# Substitutions in a nanobody against the SurA PpiC domain

The nanobody covers a surface of the PpiC domain of the chaperone SurA from Methylococcus capsulatus that runs from an acidic loop between short helices to a patch of aliphatic and histidine side chains. All structures and binding outcomes here come from computation rather than experiment.

Target sequence: DREYRLGHILIATPREASPDEVKKARERADRVVKELKAGLDFKDASIRYSDDPQALEGGDLGWRKLSEIPSHIAEVVGGMKDGEVSDPIRSPGGYHIVKMLA

Starting nanobody: EVQLQASGGGLVQAGGSLRLSCAASGSTISNYLVAWYRQSPGKERELVAKSYSSLSYYADSVKGRFTISNDAAKNTVDLQMNSLKPEDTAVYYCNAIKSDSGRWSWDTTNVWGQGTQVTVSS

Structure prediction before any mutation:
Amino acid sequence: DREYRLGHILIATPREASPDEVKKARERADRVVKELKAGLDFKDASIRYSDDPQALEGGDLGWRKLSEIPSHIAEVVGGMKDGEVSDPIRSPGGYHIVKMLA
Amino acid sequence: EVQLQASGGGLVQAGGSLRLSCAASGSTISNYLVAWYRQSPGKERELVAKSYSSLSYYADSVKGRFTISNDAAKNTVDLQMNSLKPEDTAVYYCNAIKSDSGRWSWDTTNVWGQGTQVTVSS
């Protein structure tokens, strides 16, 4: 099984987020993706923008098999090239941004 | 379920100090990412500071002037604000987020406190 090294950023929504709150979270996530594609270092973006409790360490998840990743994120990851940053991926907890580190 | 109550806001002259406190109840917040945000009228809510474990991050506009700290005995997260400027005027909100182990948890607890007004006069 191939392993993937991934960077991860969470843009969280509130518990029981309203449609407006989800929309605003998507807009924030889109801006982070723009900055990443424009060259912002992913570790810096994680520290600055990510709501994941451990993101202050830079958001590097290390090597993962597809079976260790939620299925709809795994589908996106399977199609990514090295260095690519995903579009925001919706979950109940917010929007996920992943980067293919290797 | 954790609940948050922010307090400590008020009116202060430029150059002054205030200490905001976010009291947590219902659960300890030791495994939460805790943050202070602020919002001025007509603007989006912006991050001021966040903390998890022994790590912290500050927005550039407040770095060196503000300090976020935890008090486990009181179950509070405080924001010490020094050298206040008129542009720090805003409603300040505290926020706590806990994810399940594994980072990929799809069921996050994300809780906001009520806002507390800080007004800095020149």

Numbering is sequential along each chain, not an antibody scheme, and residues are the binder's unless marked as the target's. Each variant is compared with the parent sequence, the best design up to that point.

## 1. L33V and K50L

The predicted verdict on L33V with K50L is greatly reduced binding. In the parent, K50 of CDR2 hydrogen-bonds to the backbone of target I47, R48 and S50, while L33 of CDR1 rests on target D51, P53 and L56. The variant cannot be placed reliably. Leucine cannot donate those bonds, a plausible cause, though valine's shorter reach may contribute.

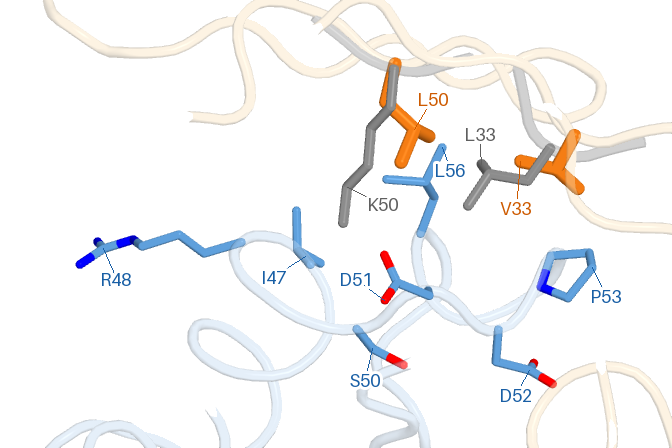
K50L and L33V overlaid on the parent pose near target I47, R48, S50 and D51, with old side chains gray, new ones orange and target residues blue. Here and below, any dashes link polar atoms that lie close in one sampled model; the description keeps to bonds found in a majority of the models.

## 2. L33D and Y57F

For modelled binding, L33D with Y57F is very harmful, and no dependable complex emerges. Phenylalanine keeps the ring that Y57 of CDR2 lays against target I47 and R48. The likelier culprit is aspartate, which would put a negative charge beside target D51.

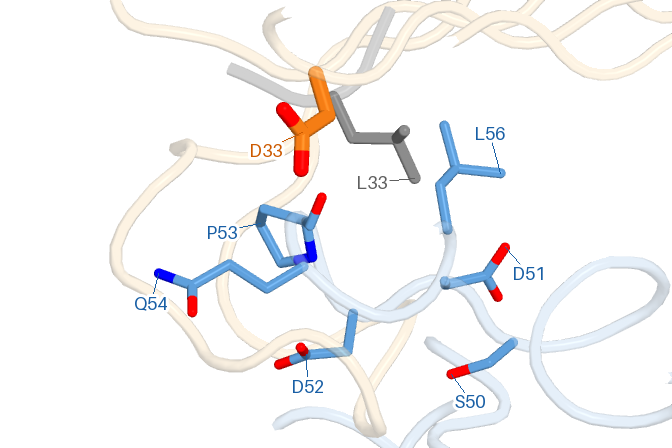
L33D overlaid on the parent pose near target D51, D52, P53 and L56.

## 3. L33F and T108V

L33F with T108V seems to enhance predicted affinity, and both are carried forward. F33 keeps leucine's contacts and adds target D52 and A55. In CDR3, T108 only grazes target R15 and G93, whereas the nonpolar V108 settles against that glycine. Either gain in packing could be responsible.

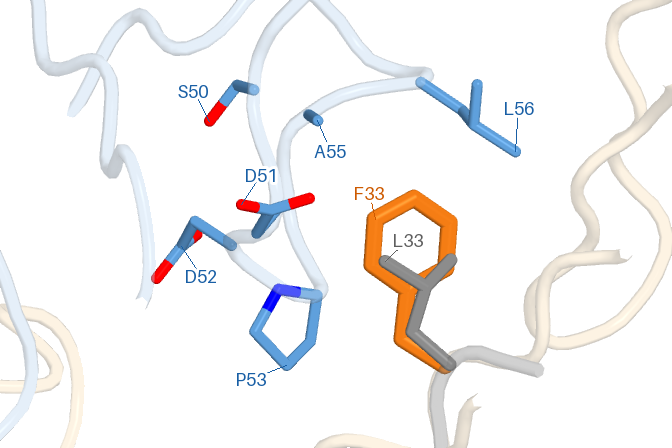
L33F beside target D51, D52, P53, A55 and L56.

## 4. F33L and S101G

In silico, affinity improves with F33L and S101G, and this variant becomes the parent sequence. The restored leucine touches only target D51 and P53, and CDR3 position 101 has no lasting contact before or after. The contacts do not explain the gain; glycine may ease the loop's conformation.

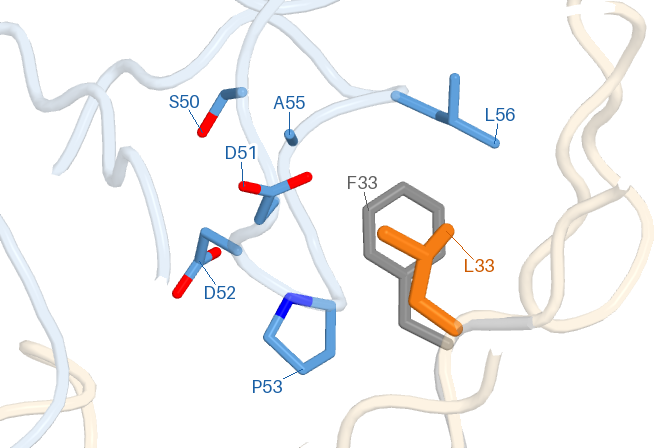
F33L beside target D51, P53 and L56.

## 5. R103K and N110T

After R103K and N110T, both in CDR3, the binder is expected to lose affinity. Lysine gives up arginine's packing on target L61 and lies against the like-charged target R64. Threonine trades a hydrogen bond to the backbone of target T13 for contact with target P14. Either exchange could account for the decline.

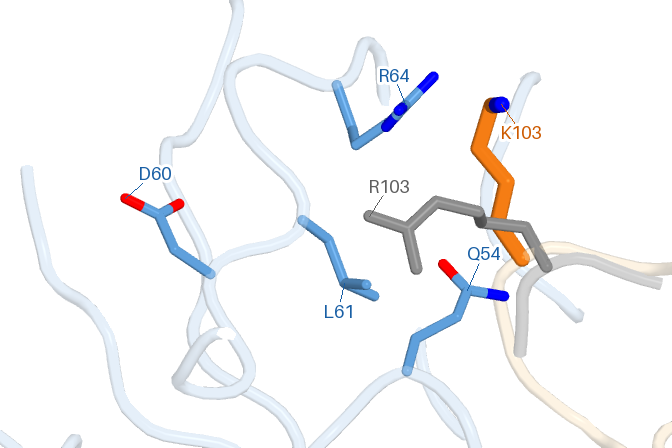
R103K near target L61 and R64.

## 6. S56L and N110H

The computed verdict on S56L with N110H is much weaker binding. CDR2 position 56 goes from marginal contact to no steady contact. Histidine leaves target T13 to lie against target A12 and D51, bonding to the latter's backbone. The binder shifts and K50 loses its bond to target R48, so accommodating the ring may disturb contacts elsewhere.

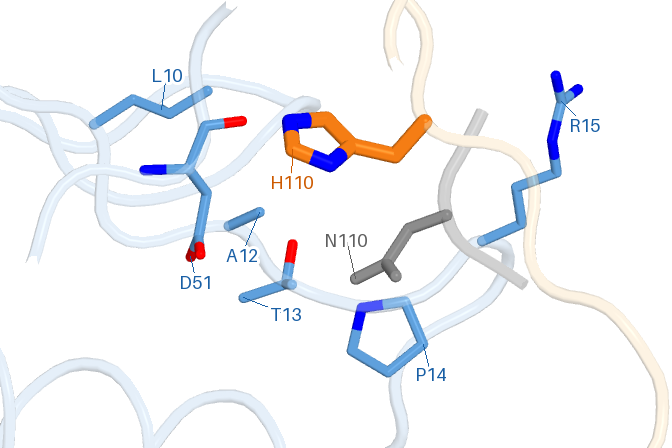
N110H among target A12, T13 and D51.

## 7. W106P and N110E

For predicted binding, W106P with N110E is severely detrimental. W106 of CDR3 spreads over target P70, H72, I73, S91, P92 and H96, whereas proline reaches only target L10 and G93 and loses the backbone hydrogen bonds. E110 drops the bond to target T13 and sits near target D51. Lost packing and charge repulsion probably both contribute.

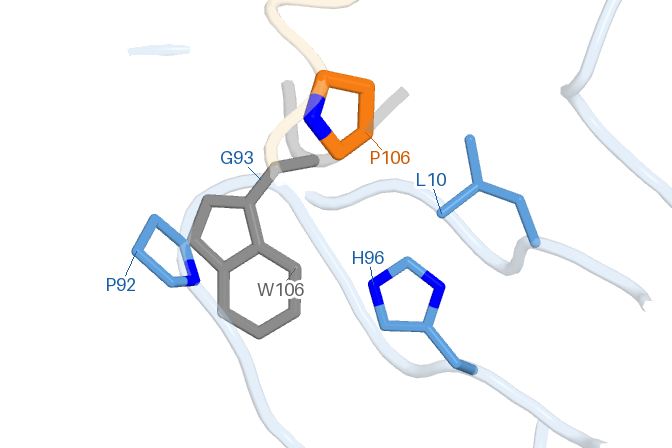
W106P near target L10, G93 and H96, with the parent overlaid on the variant's pose.

## 8. I29F and S99W

I29F with S99W appears to raise computed affinity, and both enter the parent sequence. S99 of CDR3 merely brushes target P53, but tryptophan covers target H8, D52 and P53 and hydrogen-bonds to target Q54. Framework Y37 also regains a bond to target D51. CDR1 position 29 stays out of contact, so the indole is the likelier source of the gain, although it is not tested alone.

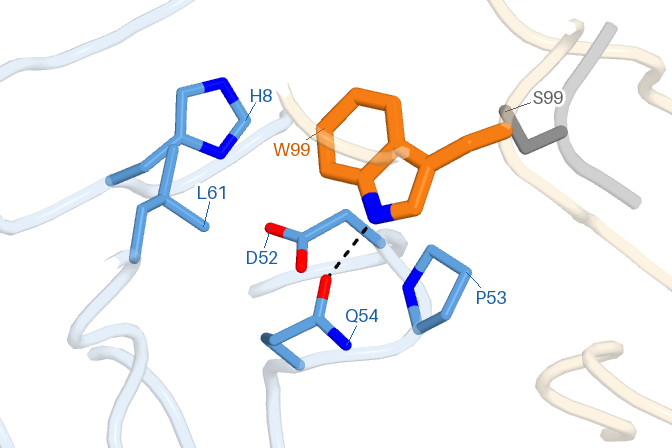
S99W beside target H8, D52, P53 and Q54.

## 9. S56K and W106E

In silico, the affinity of the S56K, W106E variant declines. Position 56 remains peripheral. W106 now lies on target H8, L61, P70, I73, H96 and V98, and glutamate keeps only the proline from this set. It adds hydrogen bonds to target H72 and G93, which apparently do not repay the lost nonpolar burial.

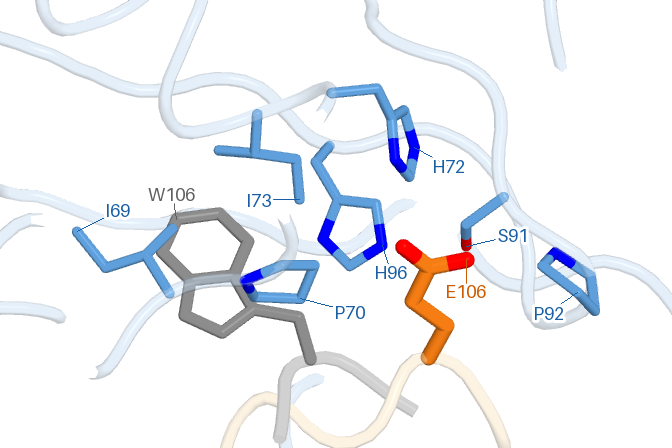
W106E near target P70, H72, I73 and H96.

## 10. L55F and I97F

With L55F and I97F, a large loss in affinity is predicted. F55 in CDR2 extends from target L56 to E57, and F97 in CDR3 from target D51 to L10, A12 and P53. However, W99 loses its hold on target H8, D52 and P53, suggesting that the added bulk displaces a useful neighbor.

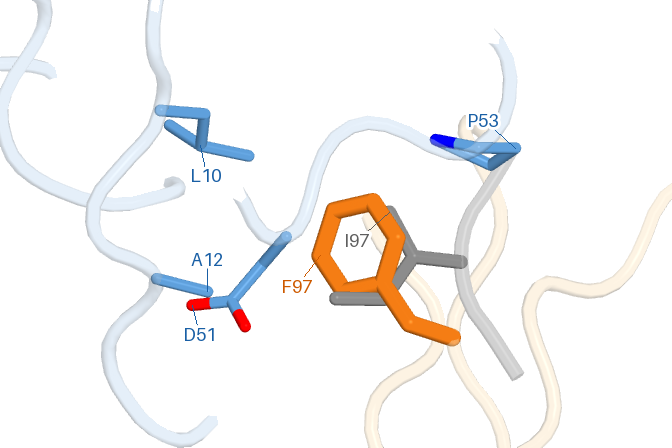
I97F among target L10, A12, D51 and P53.

## 11. L33I and Y57R

The modelled verdict on L33I with Y57R is sharply reduced binding. The β-branched isoleucine exchanges target D51 and L56 for P53. Arginine leaves target R48, possibly through repulsion, and bonds to the backbone of target L56. Bonds from Y37 to target D51 and from K50 to target R48 disappear, suggesting a poorer fit around the acidic loop.

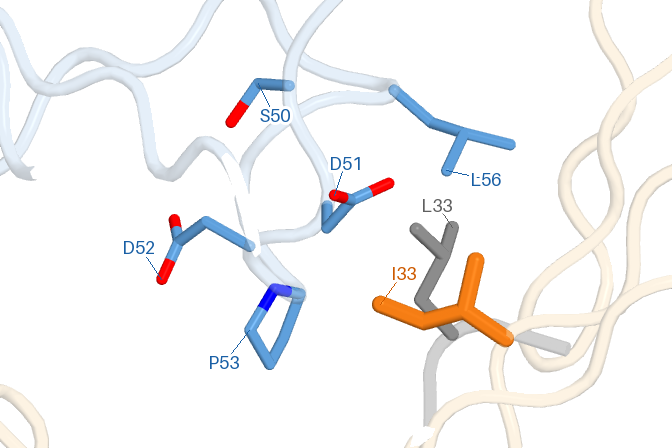
L33I beside target D51, D52, P53 and L56.

## 12. S56T and W99I

For computed binding, S56T with W99I is strongly harmful. Position 56 still only skims target L56. Isoleucine retains target D52 and P53 but neither reaches target H8 nor bonds to target Q54, which supports a role for tryptophan's size and hydrogen bonding.

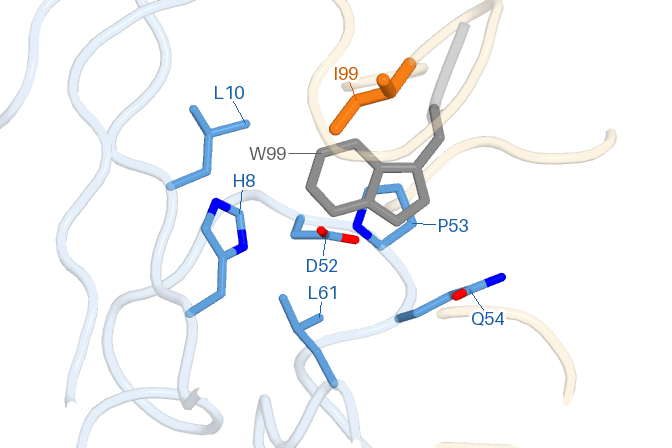
W99I near target H8, D52, P53 and Q54.

## 13. Y57F and W106Y

Y57F with W106Y seems to diminish predicted affinity. F57 preserves the packing on target I47 and R48, while Y106 has no persistent contact with the patch that tryptophan covers. The loss probably arises at 106, where an aromatic ring alone appears insufficient.

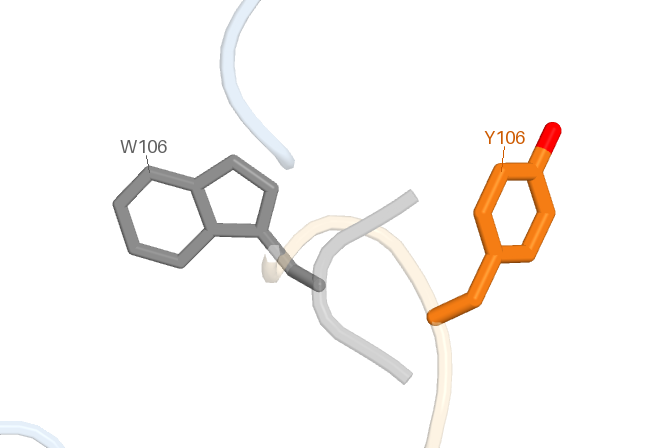
W106Y with the parent overlaid on the variant's pose and no target residue near enough to draw.

## 14. L33Y and S105A

In silico, affinity falls steeply with L33Y and S105A. Tyrosine bonds to the backbone of target S50 but leaves target D52 and L56, while Y37 loses its bond to target D51 and K50 its bond to target R48. CDR3 position 105 makes only glancing contacts either way. Since an earlier parent accepts phenylalanine at 33, the hydroxyl may matter more than the bulk.

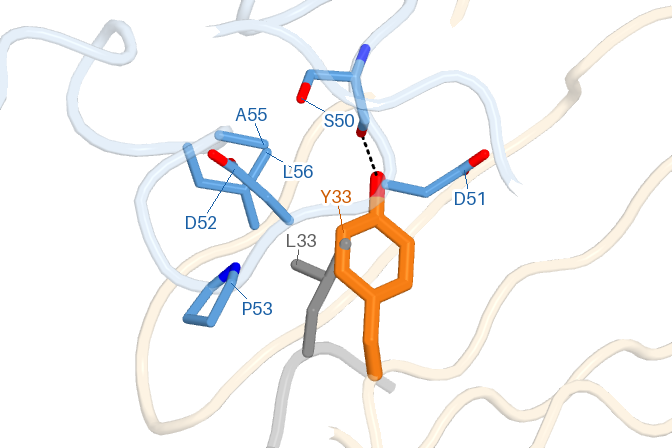
L33Y beside target S50, D51, D52 and L56.

## 15. K50Q and Y52F

After K50Q and Y52F, the binder is expected to show a major loss in affinity, and its placement is uncertain. Phenylalanine retains the ring that Y52 of CDR2 sets on target P53. Glutamine removes a positive charge suited to the backbone carbonyls at the end of a target helix, the more probable cause.

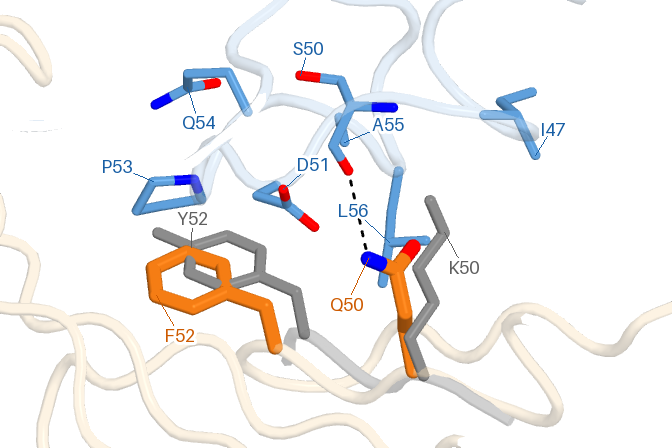
K50Q and Y52F near target I47, S50, P53 and L56.

## 16. Y52M and Y57N

The predicted verdict on Y52M with Y57N is essentially unchanged binding, and the parent sequence is retained. Methionine maintains contact with target P53, and asparagine keeps target I47 while releasing target R48. Neither aromatic ring appears essential.

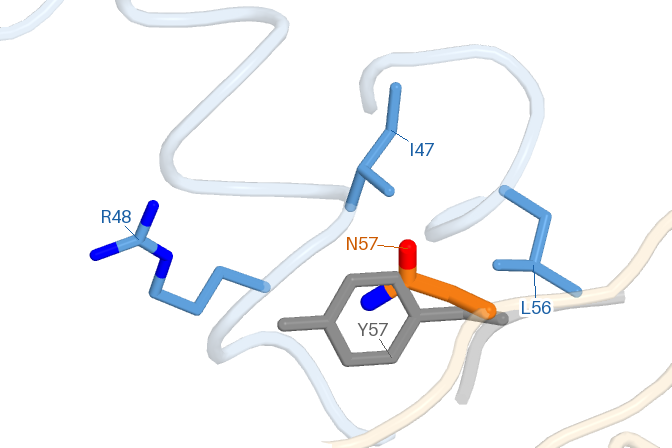
Y57N beside target I47, R48 and L56.

## 17. L33G and Y52D

For modelled binding, L33G with Y52D is highly damaging. Glycine removes the packing on target D51, D52 and L56. The new aspartate leaves target P53 for L56 and approaches the like-charged target E57, and K50 loses its bond to target R48. Both a cavity and repulsion are plausible causes.

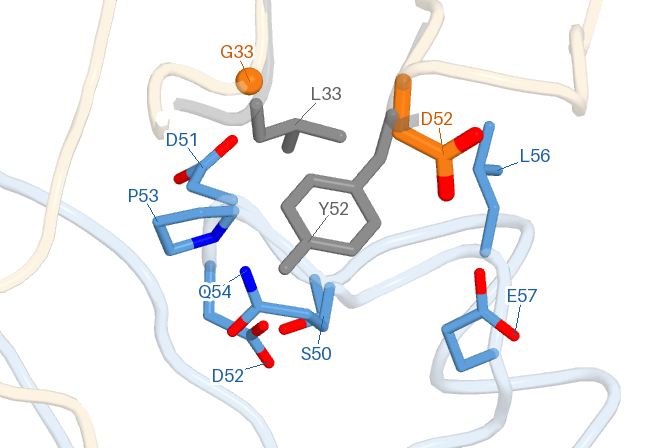
Y52D and L33G near target D51, P53, L56 and E57.

## Final design and target preferences

The best design is variant 8, which carries I29F, S99W, S101G and T108V. Its interface is modelled with confidence, and its predicted binding is far better than that of the starting nanobody.

Final sequence: EVQLQASGGGLVQAGGSLRLSCAASGSTFSNYLVAWYRQSPGKERELVAKSYSSLSYYADSVKGRFTISNDAAKNTVDLQMNSLKPEDTAVYYCNAIKWDGGRWSWDVTNVWGQGTQVTVSS

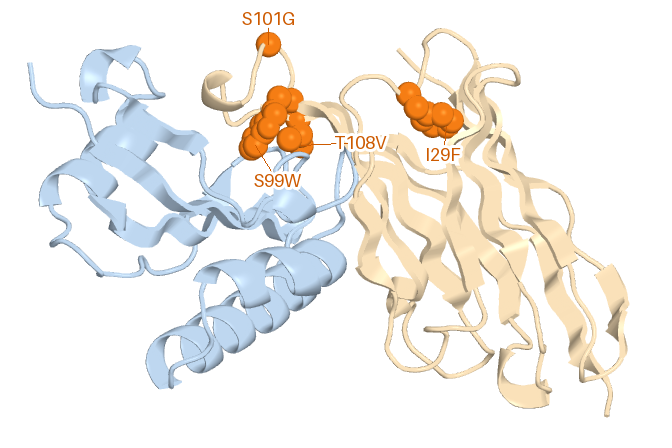
The final complex, with the target pale blue, the binder pale orange and the substituted side chains as orange spheres.

Because substitutions come in pairs, preferences at single positions are inferences. Around the target's acidic loop, the predictions favor lysine at 50 for backbone hydrogen bonds and a nonpolar side chain at 33, with leucine retained and phenylalanine tolerated. In CDR3, they favor tryptophan at 99, bridging target H8 and the loop, and at 106, covering the hydrophobic patch alongside the unvaried W104. The best model also has valine at 108 against target L10 and asparagine at 110 bonded to target T13. Positions 52 and 57 accept some neutral replacements.

The predictions disfavor acidic residues near target D51 or E57, replacement of K50, smaller residues at 99 or 106, and added bulk at 55 and 97 together. At position 33, they disfavor small, β-branched or polar side chains.